User: The target is a HIT family protein from Alphaproteobacteria.

Target sequence: MHCDFCNLLANGDAAIAWSNPRLVVFADHRPIREGHMQIVPRAHVEVFDDLAPDLAAEIIHLGQRIAKAQKRLYGVDRVGFVFTGNEVPHVHAHVLPLHAADDITSARFREHRAGGRIALRQQRRVAQDLAEALGAPIL

Starting minibinder sequence: EEKYRLRLFLTRDEDGNLLAILKDENGNTVAVFESNTPSSDFKPEEFEFETGEGSLEEFVIAAMELMREAR

Predicted complex (target, then binder):
Amino acid sequence: MHCDFCNLLANGDAAIAWSNPRLVVFADHRPIREGHMQIVPRAHVEVFDDLAPDLAAEIIHLGQRIAKAQKRLYGVDRVGFVFTGNEVPHVHAHVLPLHAADDITSARFREHRAGGRIALRQQRRVAQDLAEALGAPIL
Amino acid sequence: EEKYRLRLFLTRDEDGNLLAILKDENGNTVAVFESNTPSSDFKPEEFEFETGEGSLEEFVIAAMELMREAR
């Protein structure tokens, strides 16, 4: 089986902000809002509702840490989550600052992501900002 | 552990993909859970499920279970 996220994690091209043995956090290359991150489990699970509950809990706890950092970094009151296996059939969670009520609706999500890819240098900059705000080295 | 007062909805998008949505008391969407399982055979039905107060983890687990049961 070919999986773009498994390849991405193995090749190391992602702008990683944080990782541990089960999860990797990296900057989205087509962000809806500045600071938009993805949390990706290393295990290949294709659909969100098939996640083991303990892994889902770990993703959420990490997401809450990221959200607190994003509030400080970007001055927002709310952070949104999108849990999906669309586009790439490998479960991933989007975590991003919210500026508009519809930033994370399915229609808005697809329209916004049709825009251009940001440069890898910018991806690395936002990832480094998050890493510093989380207080952990990139591994 | 932060506690939230949220409402959980189960619905489908315009392409038929199953969605779970968490909204706060003011109706703002906080989280969306997508299942990549479109079906033209499903009628668009929305289940409103009020979960009251809970941790975000509890709401995510509830969303996972509801989506598994619905697909």
């Amino acid at each position: 089986m070919h999986c773009d996220f498994c390849n991405l994690l193995a090749n190391g091209d992602a702008a990683i902000a944080w990782s541990n043995p089960r999860l990797v956090v990296f900057a989205d290359h087509r962000p809806i809002r500045e600071g938009h991150m993805q949390i990706v489990p290393r295990a290949h699970v294709e659909v969100f509702d098939d996640l083991a509950p303990d892994l889902a809990a770990e993703i959420i706890h990490l997401g809450q840490r990221i959200a607190k950092a994003q509030k400080r970094l970007y001055g927002v009151d709310r952070v949104g989550f999108v849990f999906t296996g669309n586009e790439v059939p490998h479960v991933h969670a989007h975590v991003l600052p919210l500026h508009a009520a519809d930033d994370i609706t399915s229609a808005r999500f697809r329209e916004h992501r049709a825009g251009g890819r940001i440069a890898l240098r910018q991806q690395r900059r936002v990832a480094q900002d998050l890493a510093e705000a989380l207080g952990a080295p990139i591994l | 552990e932060e506690k939230y007062r949220l409402r959980l909805f189960l619905t489908r998008d315009e392409d038929g993909n199953l969605l779970a949505i968490l909204k706060d008391e003011n109706g703002n969407t906080v989280a969306v859970f997508e299942s990549n399982t479109p079906s033209s055979d499903f009628k668009p039905e929305e289940f409103e499920f009020e979960t009251g107060e809970g941790s975000l983890e509890e709401f995510v687990i509830a969303a996972m279970e509801l989506m598994r049961e619905a697909r």

Reply: All structures and changes in binding discussed here are predictions, not measurements.

User: Could you give me your best estimate of whether T29V with I61L strengthens, weakens or preserves binding to the target?

Reply: Strengthens, by this estimate, so both edits enter the parent sequence, the best design so far. Binder loop position 29 still rests on the target's I104, and helix position 61 on its P53. Valine replaces threonine's hydroxyl with a methyl, which may suit the nonpolar I104, while leucine may fit P53 better. Either edit could be responsible.

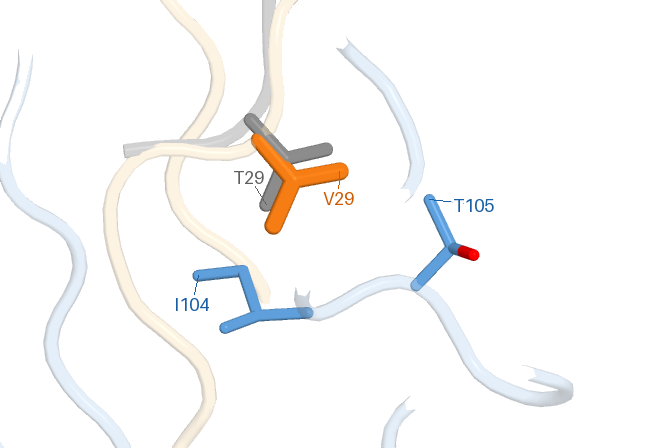
T29V beside the target's I104 and T105, with the old side chain gray, the new one orange and target residues blue. Dashes in these pictures mark polar contacts in a single prediction; the text goes by what most predictions agree on, which may be fewer bonds.

User: Is this binder improved by Y4F with V32A?

Reply: It appears not; predicted binding worsens, and the parent sequence stays. The binder's Y4 only grazes the target's Q64, and F4 makes no lasting contact. In the binder's third strand, A32 keeps the backbone hydrogen bonds to the target's F81 and F83 but loses valine's packing against V82. That suggests the side chain matters as well as the strand pairing.

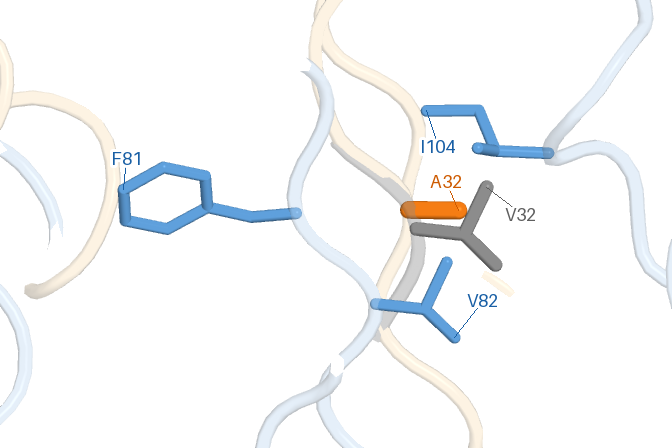
V32A with the target's F81, V82 and I104.

User: Predict the direction in which S35T with L56S shifts affinity for the target.

Reply: Sharply downward; affinity likely drops, and the variant cannot be placed reliably on the target. In the parent sequence, S35 hydrogen-bonds to the target's D49, and the helix residue L56 lies against its I60, Q64 and F81. A small, polar serine probably covers that largely greasy patch poorly, though threonine's extra methyl could also interfere.

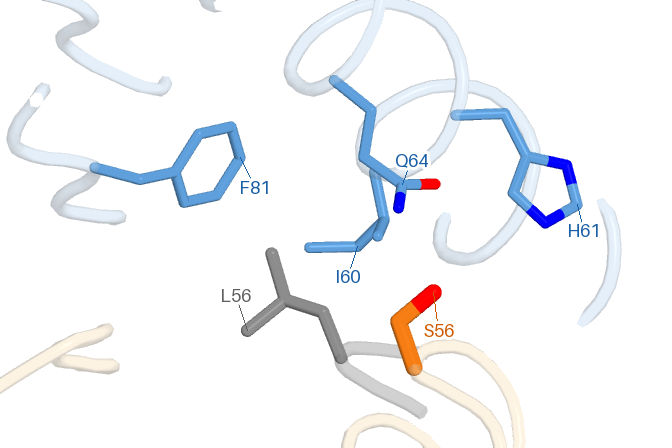
L56S with the target's I60, H61, Q64 and F81.

User: Would you estimate that N28Q, L56Y and L61I together strengthen, weaken or preserve binding?

Reply: Weaken, by this estimate. The binder's Q28 meets the target's R78 as asparagine does. Y56 keeps the target's I60 and F81 but loses its Q64, and I61 slips off P53. The binder's M67 and R71 also stop packing against the target's D49. The edited helix may sit less snugly, and the parent sequence is kept.

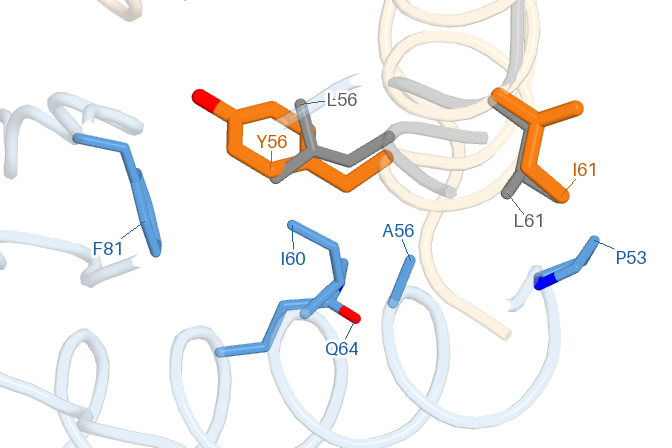
L56Y and L61I with the target's P53, A56, I60, Q64 and F81.

User: Is the binder improved by E1R, E34Q and R71T?

Reply: It appears not; predicted binding is much worse, with no dependable bound structure. The binder's E1 has no steady contact, but E34 pairs its backbone with the target's F83 and hydrogen-bonds to T84 and N86. The binder's R71 forms salt bridges with the target's D49 and D50. Threonine cannot supply that charge, and glutamine changes the hydrogen bonding available at 34, so either could be costly.

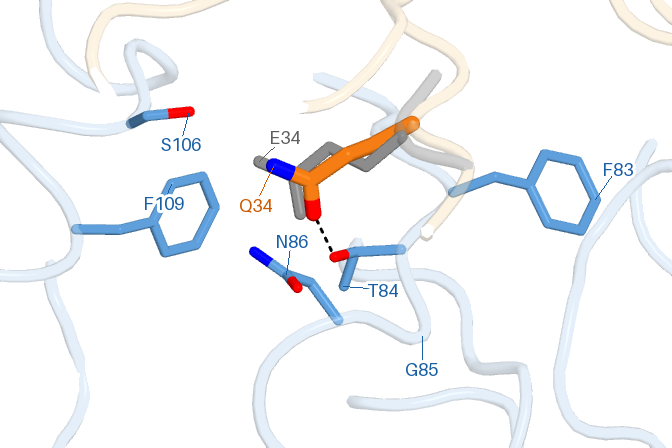
E34Q with the target's F83, T84, N86 and nearby residues.

User: Which way do you predict E14I with R68K shifts affinity?

Reply: Downward; affinity likely drops. Isoleucine removes the salt bridge from the binder's loop residue E14 to the target's R110, although the neighboring D13 forms one instead. The binder's K68 leans on the target's D49, as arginine does. The substitute bridge may be a poorer one, but the two edits cannot be separated, and neither is kept.

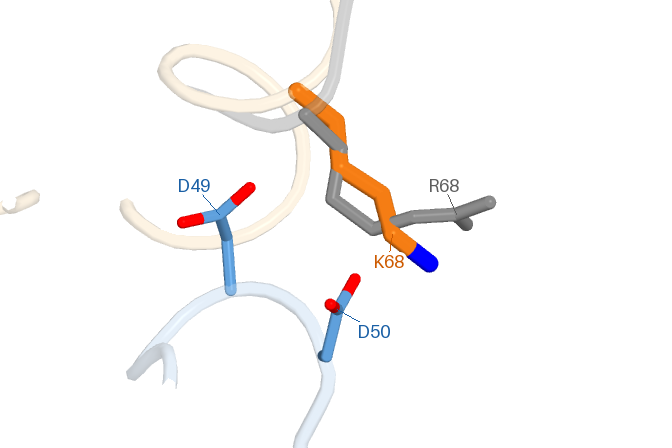
R68K with the target's D49 and D50.

User: What is your best estimate for V30F with A31K: stronger, weaker or preserved binding?

Reply: Much weaker, by this estimate, and no reliable binding arrangement emerges. Both edits lie in the binder's third strand, where V30 makes a backbone hydrogen bond with the target's F81 and A31 just brushes F81, F83 and I104. Larger side chains may crowd the paired strands, and lysine would bring a charge into nonpolar surroundings.

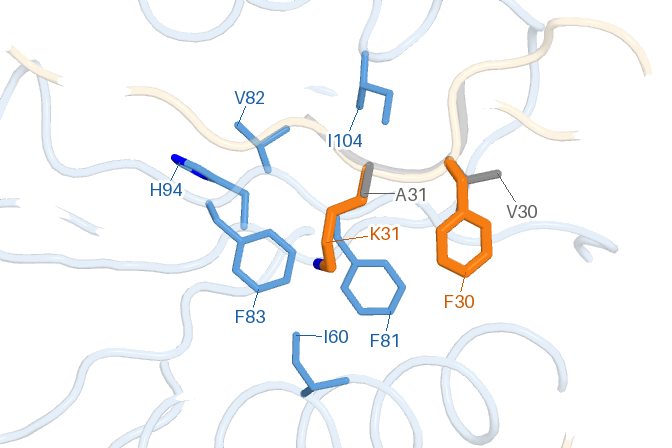
V30F and A31K overlaid on the parent's pose, with target residues including F81, V82, F83 and I104.

User: Do D13N, E14R and R68F improve the binder?

Reply: It appears not; predicted binding falls steeply, and the binder's placement becomes uncertain. Its D13 has no steady contact in the parent sequence, but E14 pairs with the target's R110. The edits remove both acids from this stretch and put a positive charge there, which could repel R110. F68 also removes a positive charge beside the target's D49, with an unknown share in the result.

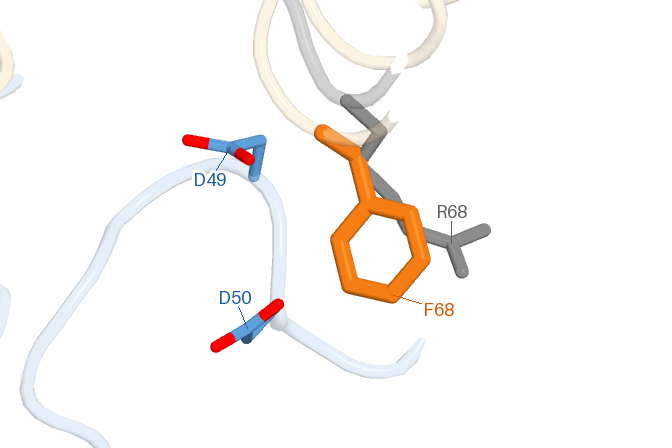
R68F overlaid on the parent's pose, with the target's D49 and D50.

User: Predict how V29L with F33G shifts affinity.

Reply: Far downward; affinity likely drops, and the complex cannot be modelled with confidence. The binder's V29 rests on the target's I104, while F33 sits against its F48 and F83. Glycine removes the ring from that aromatic cluster and tends to destabilize strands. It is the more obvious suspect, though the longer leucine may contribute.

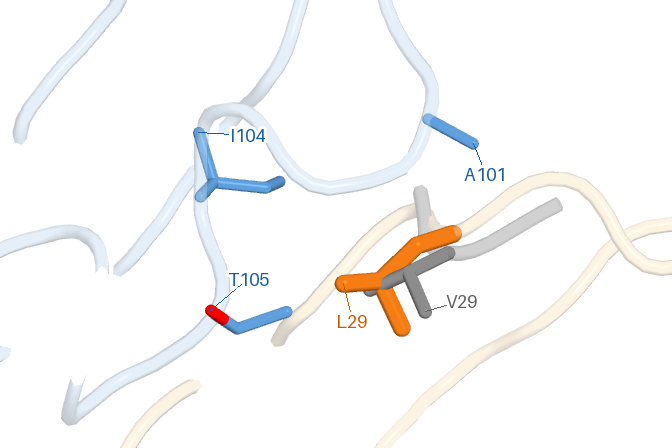
V29L with the target's A101, I104 and T105.

User: By your estimate, do E1H, E14W and E34S strengthen, weaken or preserve binding?

Reply: They weaken it greatly, by this estimate, leaving no trustworthy pose. The binder's position 1 has no steady contact to lose. Tryptophan at 14 cannot form a salt bridge with the target's R110, and serine at 34 is probably too short to reproduce glutamate's hydrogen bonds to the target's T84 and N86. The parent sequence still carries only T29V and I61L.

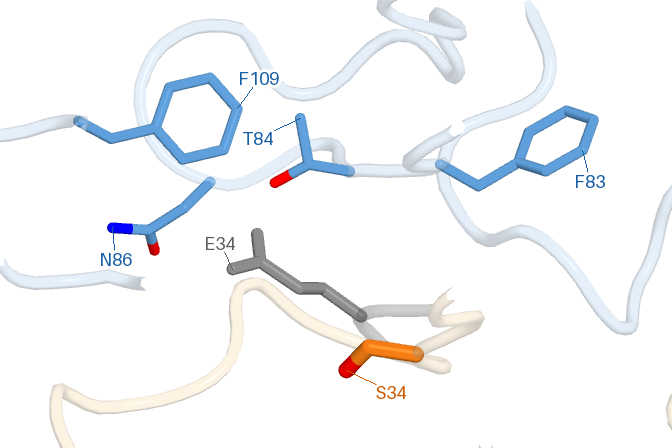
E34S with the target's F83, T84, N86 and F109.

User: Is the binder improved by M64Q with R68Y?

Reply: It appears so, by a large predicted margin, and both edits join the parent sequence. The binder's M64 packs against the target's F48, D49, L51 and A56. Glutamine keeps the F48 contact and adds hydrogen bonds to the backbone of F48 and L51. The binder's Y68 still lies on the target's D49, while M67 loses that contact. Satisfying exposed backbone groups plausibly explains the gain, though this trial does not isolate M64Q.

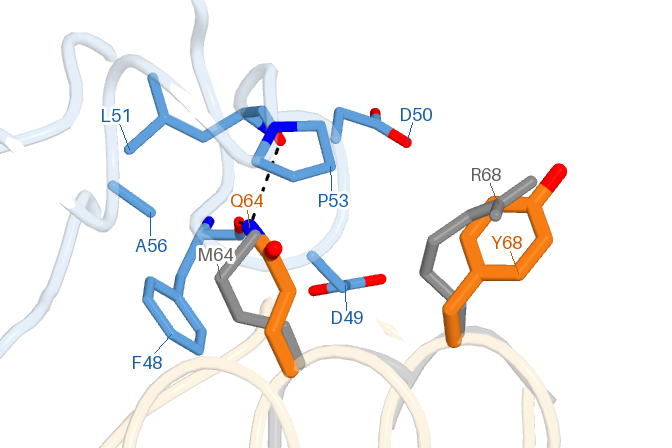
M64Q and R68Y with target residues including F48, D49, L51 and A56.

User: Predict the direction in which R12K, S40E and Y68R shift affinity.

Reply: Upward; affinity likely rises, and all three are carried forward. Binder positions 12 and 40 have no steady target contact before or after. The restored R68 packs on the target's D49 and hydrogen-bonds to its backbone, putting a positive charge by an acidic loop, which may be the benefit. Elsewhere, the binder's M67 regains the target's D49, V60 gains F83, and L56 loses F81.

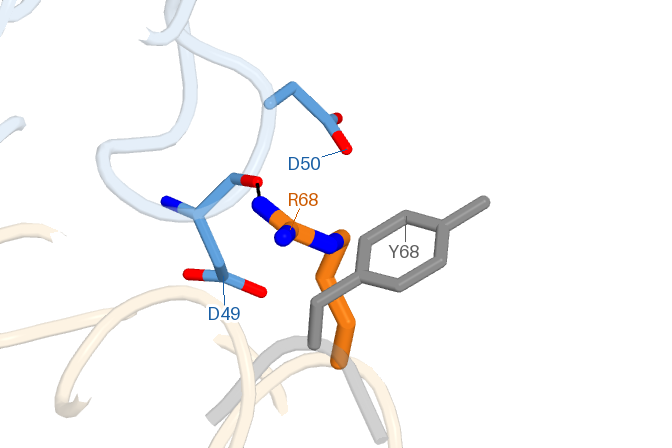
Y68R with the target's D49 and D50.

User: Would you estimate that L56P with R71M strengthens, weakens or preserves binding?

Reply: Weakens it considerably, by this estimate. The binder's P56 still touches the target's Q64 but loses I60, and proline can distort a helix. M71 barely reaches the target's D49, giving up the salt bridges to D49 and D50. The binder's V29, A31 and N36 also lose contacts, suggesting a disturbance that spreads to the strand and its flanking loops.

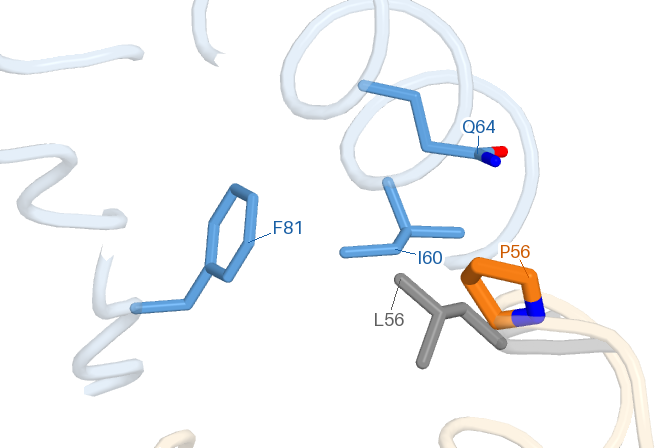
L56P with the target's I60, Q64 and F81.

User: Does E2Q with F33L improve the binder?

Reply: It appears not; predicted binding worsens markedly. Binder position 2 only skims the target, at K68 before and K71 after. The binder's L33 still contacts the target's F48 and F83, so the contacts alone do not explain such a large drop. Leucine may fill that space less well than a flat aromatic ring, though the lost charge at position 2 could matter too.

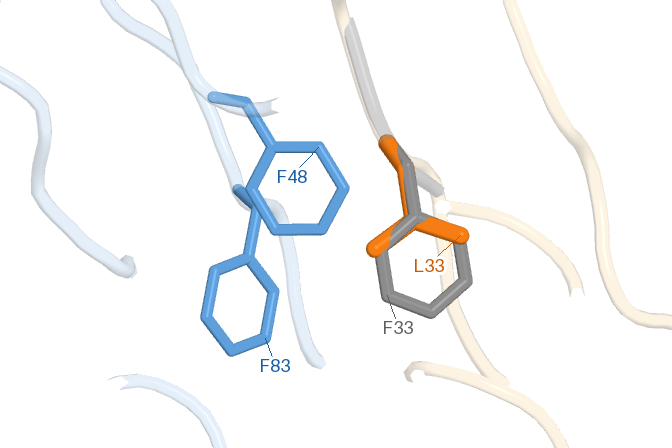
F33L with the target's F48 and F83.

User: In which direction do you predict S39K with K43E shifts affinity?

Reply: Neither direction; affinity is likely about unchanged, so the parent sequence stays. Both binder positions lie in a loop, without steady target contact before or after. Other contacts trade off: for example, the binder's D15 gains a salt bridge to the target's R110, while A31 loses its packing on the target's F81.

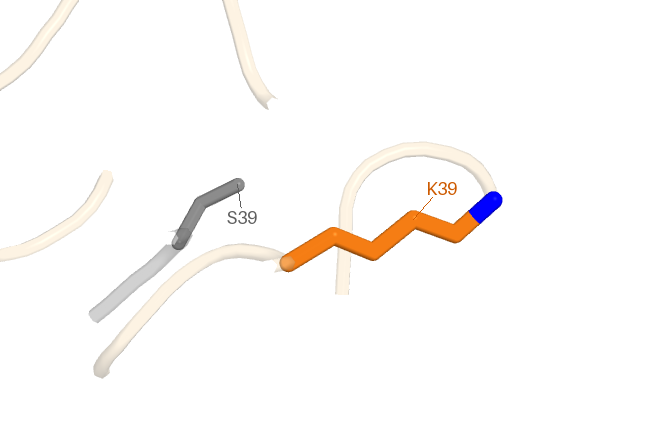
S39K, with no target residue close enough to be drawn.

User: Could you estimate whether V32S with R71N strengthens, weakens or preserves binding?

Reply: Weakens it severely, by this estimate, with no convincing placement on the target. Besides pairing its backbone with the target's strand, the binder's V32 nestles against V82 and I104. Serine is smaller, polar and less suited to a strand, while asparagine at 71 lacks the charge to pair with the target's D49 and D50. Both changes could hurt.

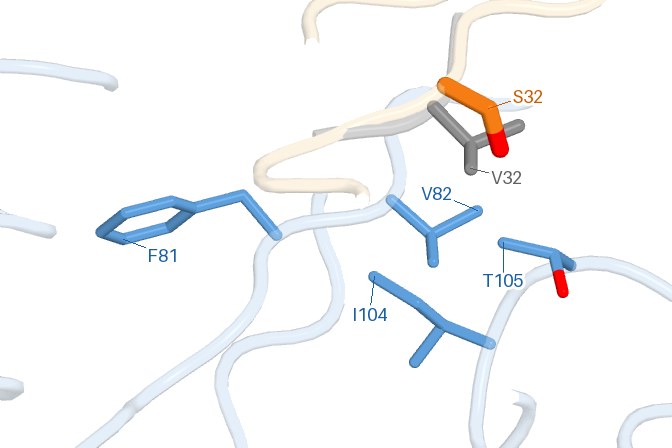
V32S overlaid on the parent's pose, with the target's F81, V82, I104 and T105.

User: Is the binder improved by A31S with N36D?

Reply: It appears not; predicted binding is far worse, and the bound arrangement is unresolved. In the parent sequence, A31 packs on the target's F81 and the loop residue N36 on its N86. Serine puts a hydroxyl beside an aromatic ring, and aspartate adds a charge next to the already acidic binder residue E34. Either might be unfavorable despite the small change in size.

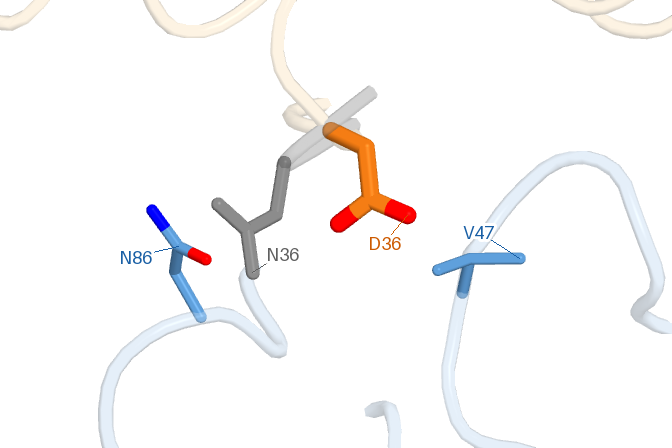
N36D with the target's V47 and N86.

User: Predict how L56H with Q64Y shifts affinity.

Reply: Steeply downward; affinity likely drops, and no pose can be trusted. The binder's L56 rests on the target's I60 and Q64, where the more polar histidine may fit poorly. The binder's own Q64 hydrogen-bonds to the backbone of the target's F48 and L51, and a bulky tyrosine is unlikely to reproduce that geometry.

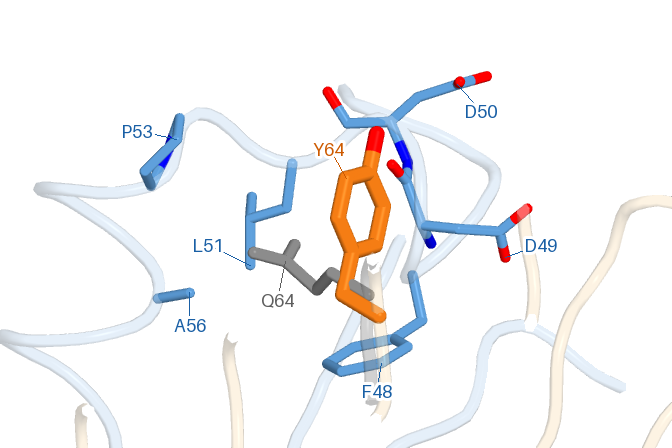
Q64Y overlaid on the parent's pose, with target residues including F48, D49 and L51.

User: What is your estimate for V29I with A31L: does it strengthen, weaken or preserve binding?

Reply: Weakens it substantially, by this estimate. The binder's I29 keeps the target's I104 but loses T105 and the backbone hydrogen bond to R78, while L31 still touches F81. The binder's D15, N36 and R71 gain contacts, evidently without compensating. The added bulk may push this end of the strand out of position, though the contacts only partly explain so large a drop.

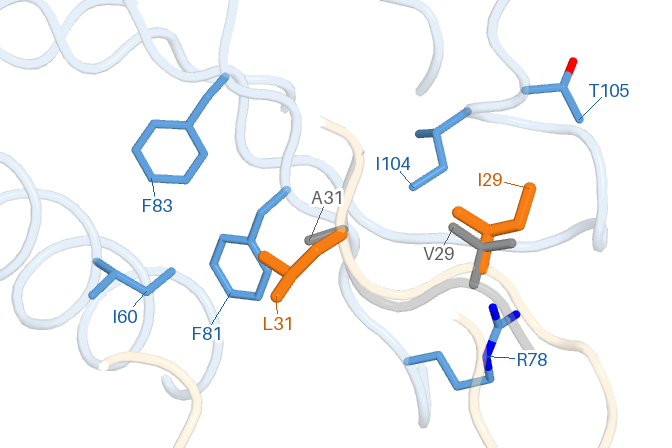
V29I and A31L with target residues including R78, F81, I104 and T105.

User: Which design comes out best overall, and what does this target want from a binder?

Reply: The best is the parent sequence from trial 12, carrying R12K, T29V, S40E, I61L and M64Q. It is predicted to bind far better than the start, with a confidently modelled interface.

Final sequence: EEKYRLRLFLTKDEDGNLLAILKDENGNVVAVFESNTPSEDFKPEEFEFETGEGSLEEFVLAAQELMREAR

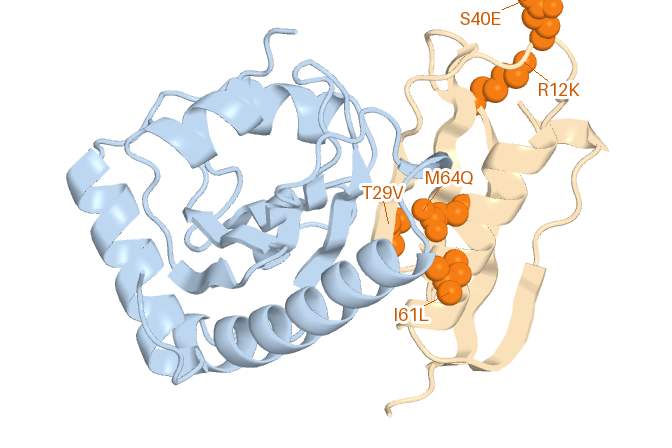
The final complex, with the target pale blue, the binder pale orange and side chains that differ from the start as orange spheres.

The predictions favor a binder strand whose positions 30, 32 and 34 pair with the backbone of the target's F81 and F83. Along it, they favor valine at 29 and 32 against the target's I104, a small alanine at 31, phenylalanine at 33 against the target's F48 and F83, and glutamate at 34 for its T84 and N86.

On the binder's helix, they favor nonpolar L56, V60 and L61 over the target's I60, F48 and P53, then glutamine at 64 to bond with the backbone of the target's F48 and L51. Arginines at 68 and 71 suit the target's acidic D49 and D50, and an acid at 14 suits its R110.

They disfavor added bulk at binder positions 29 to 31, smaller side chains at 32 and 33, serine, proline or rings at 56, and loss of the charge at 14 or 71. Every trial combines edits, so these preferences for individual positions remain inferences.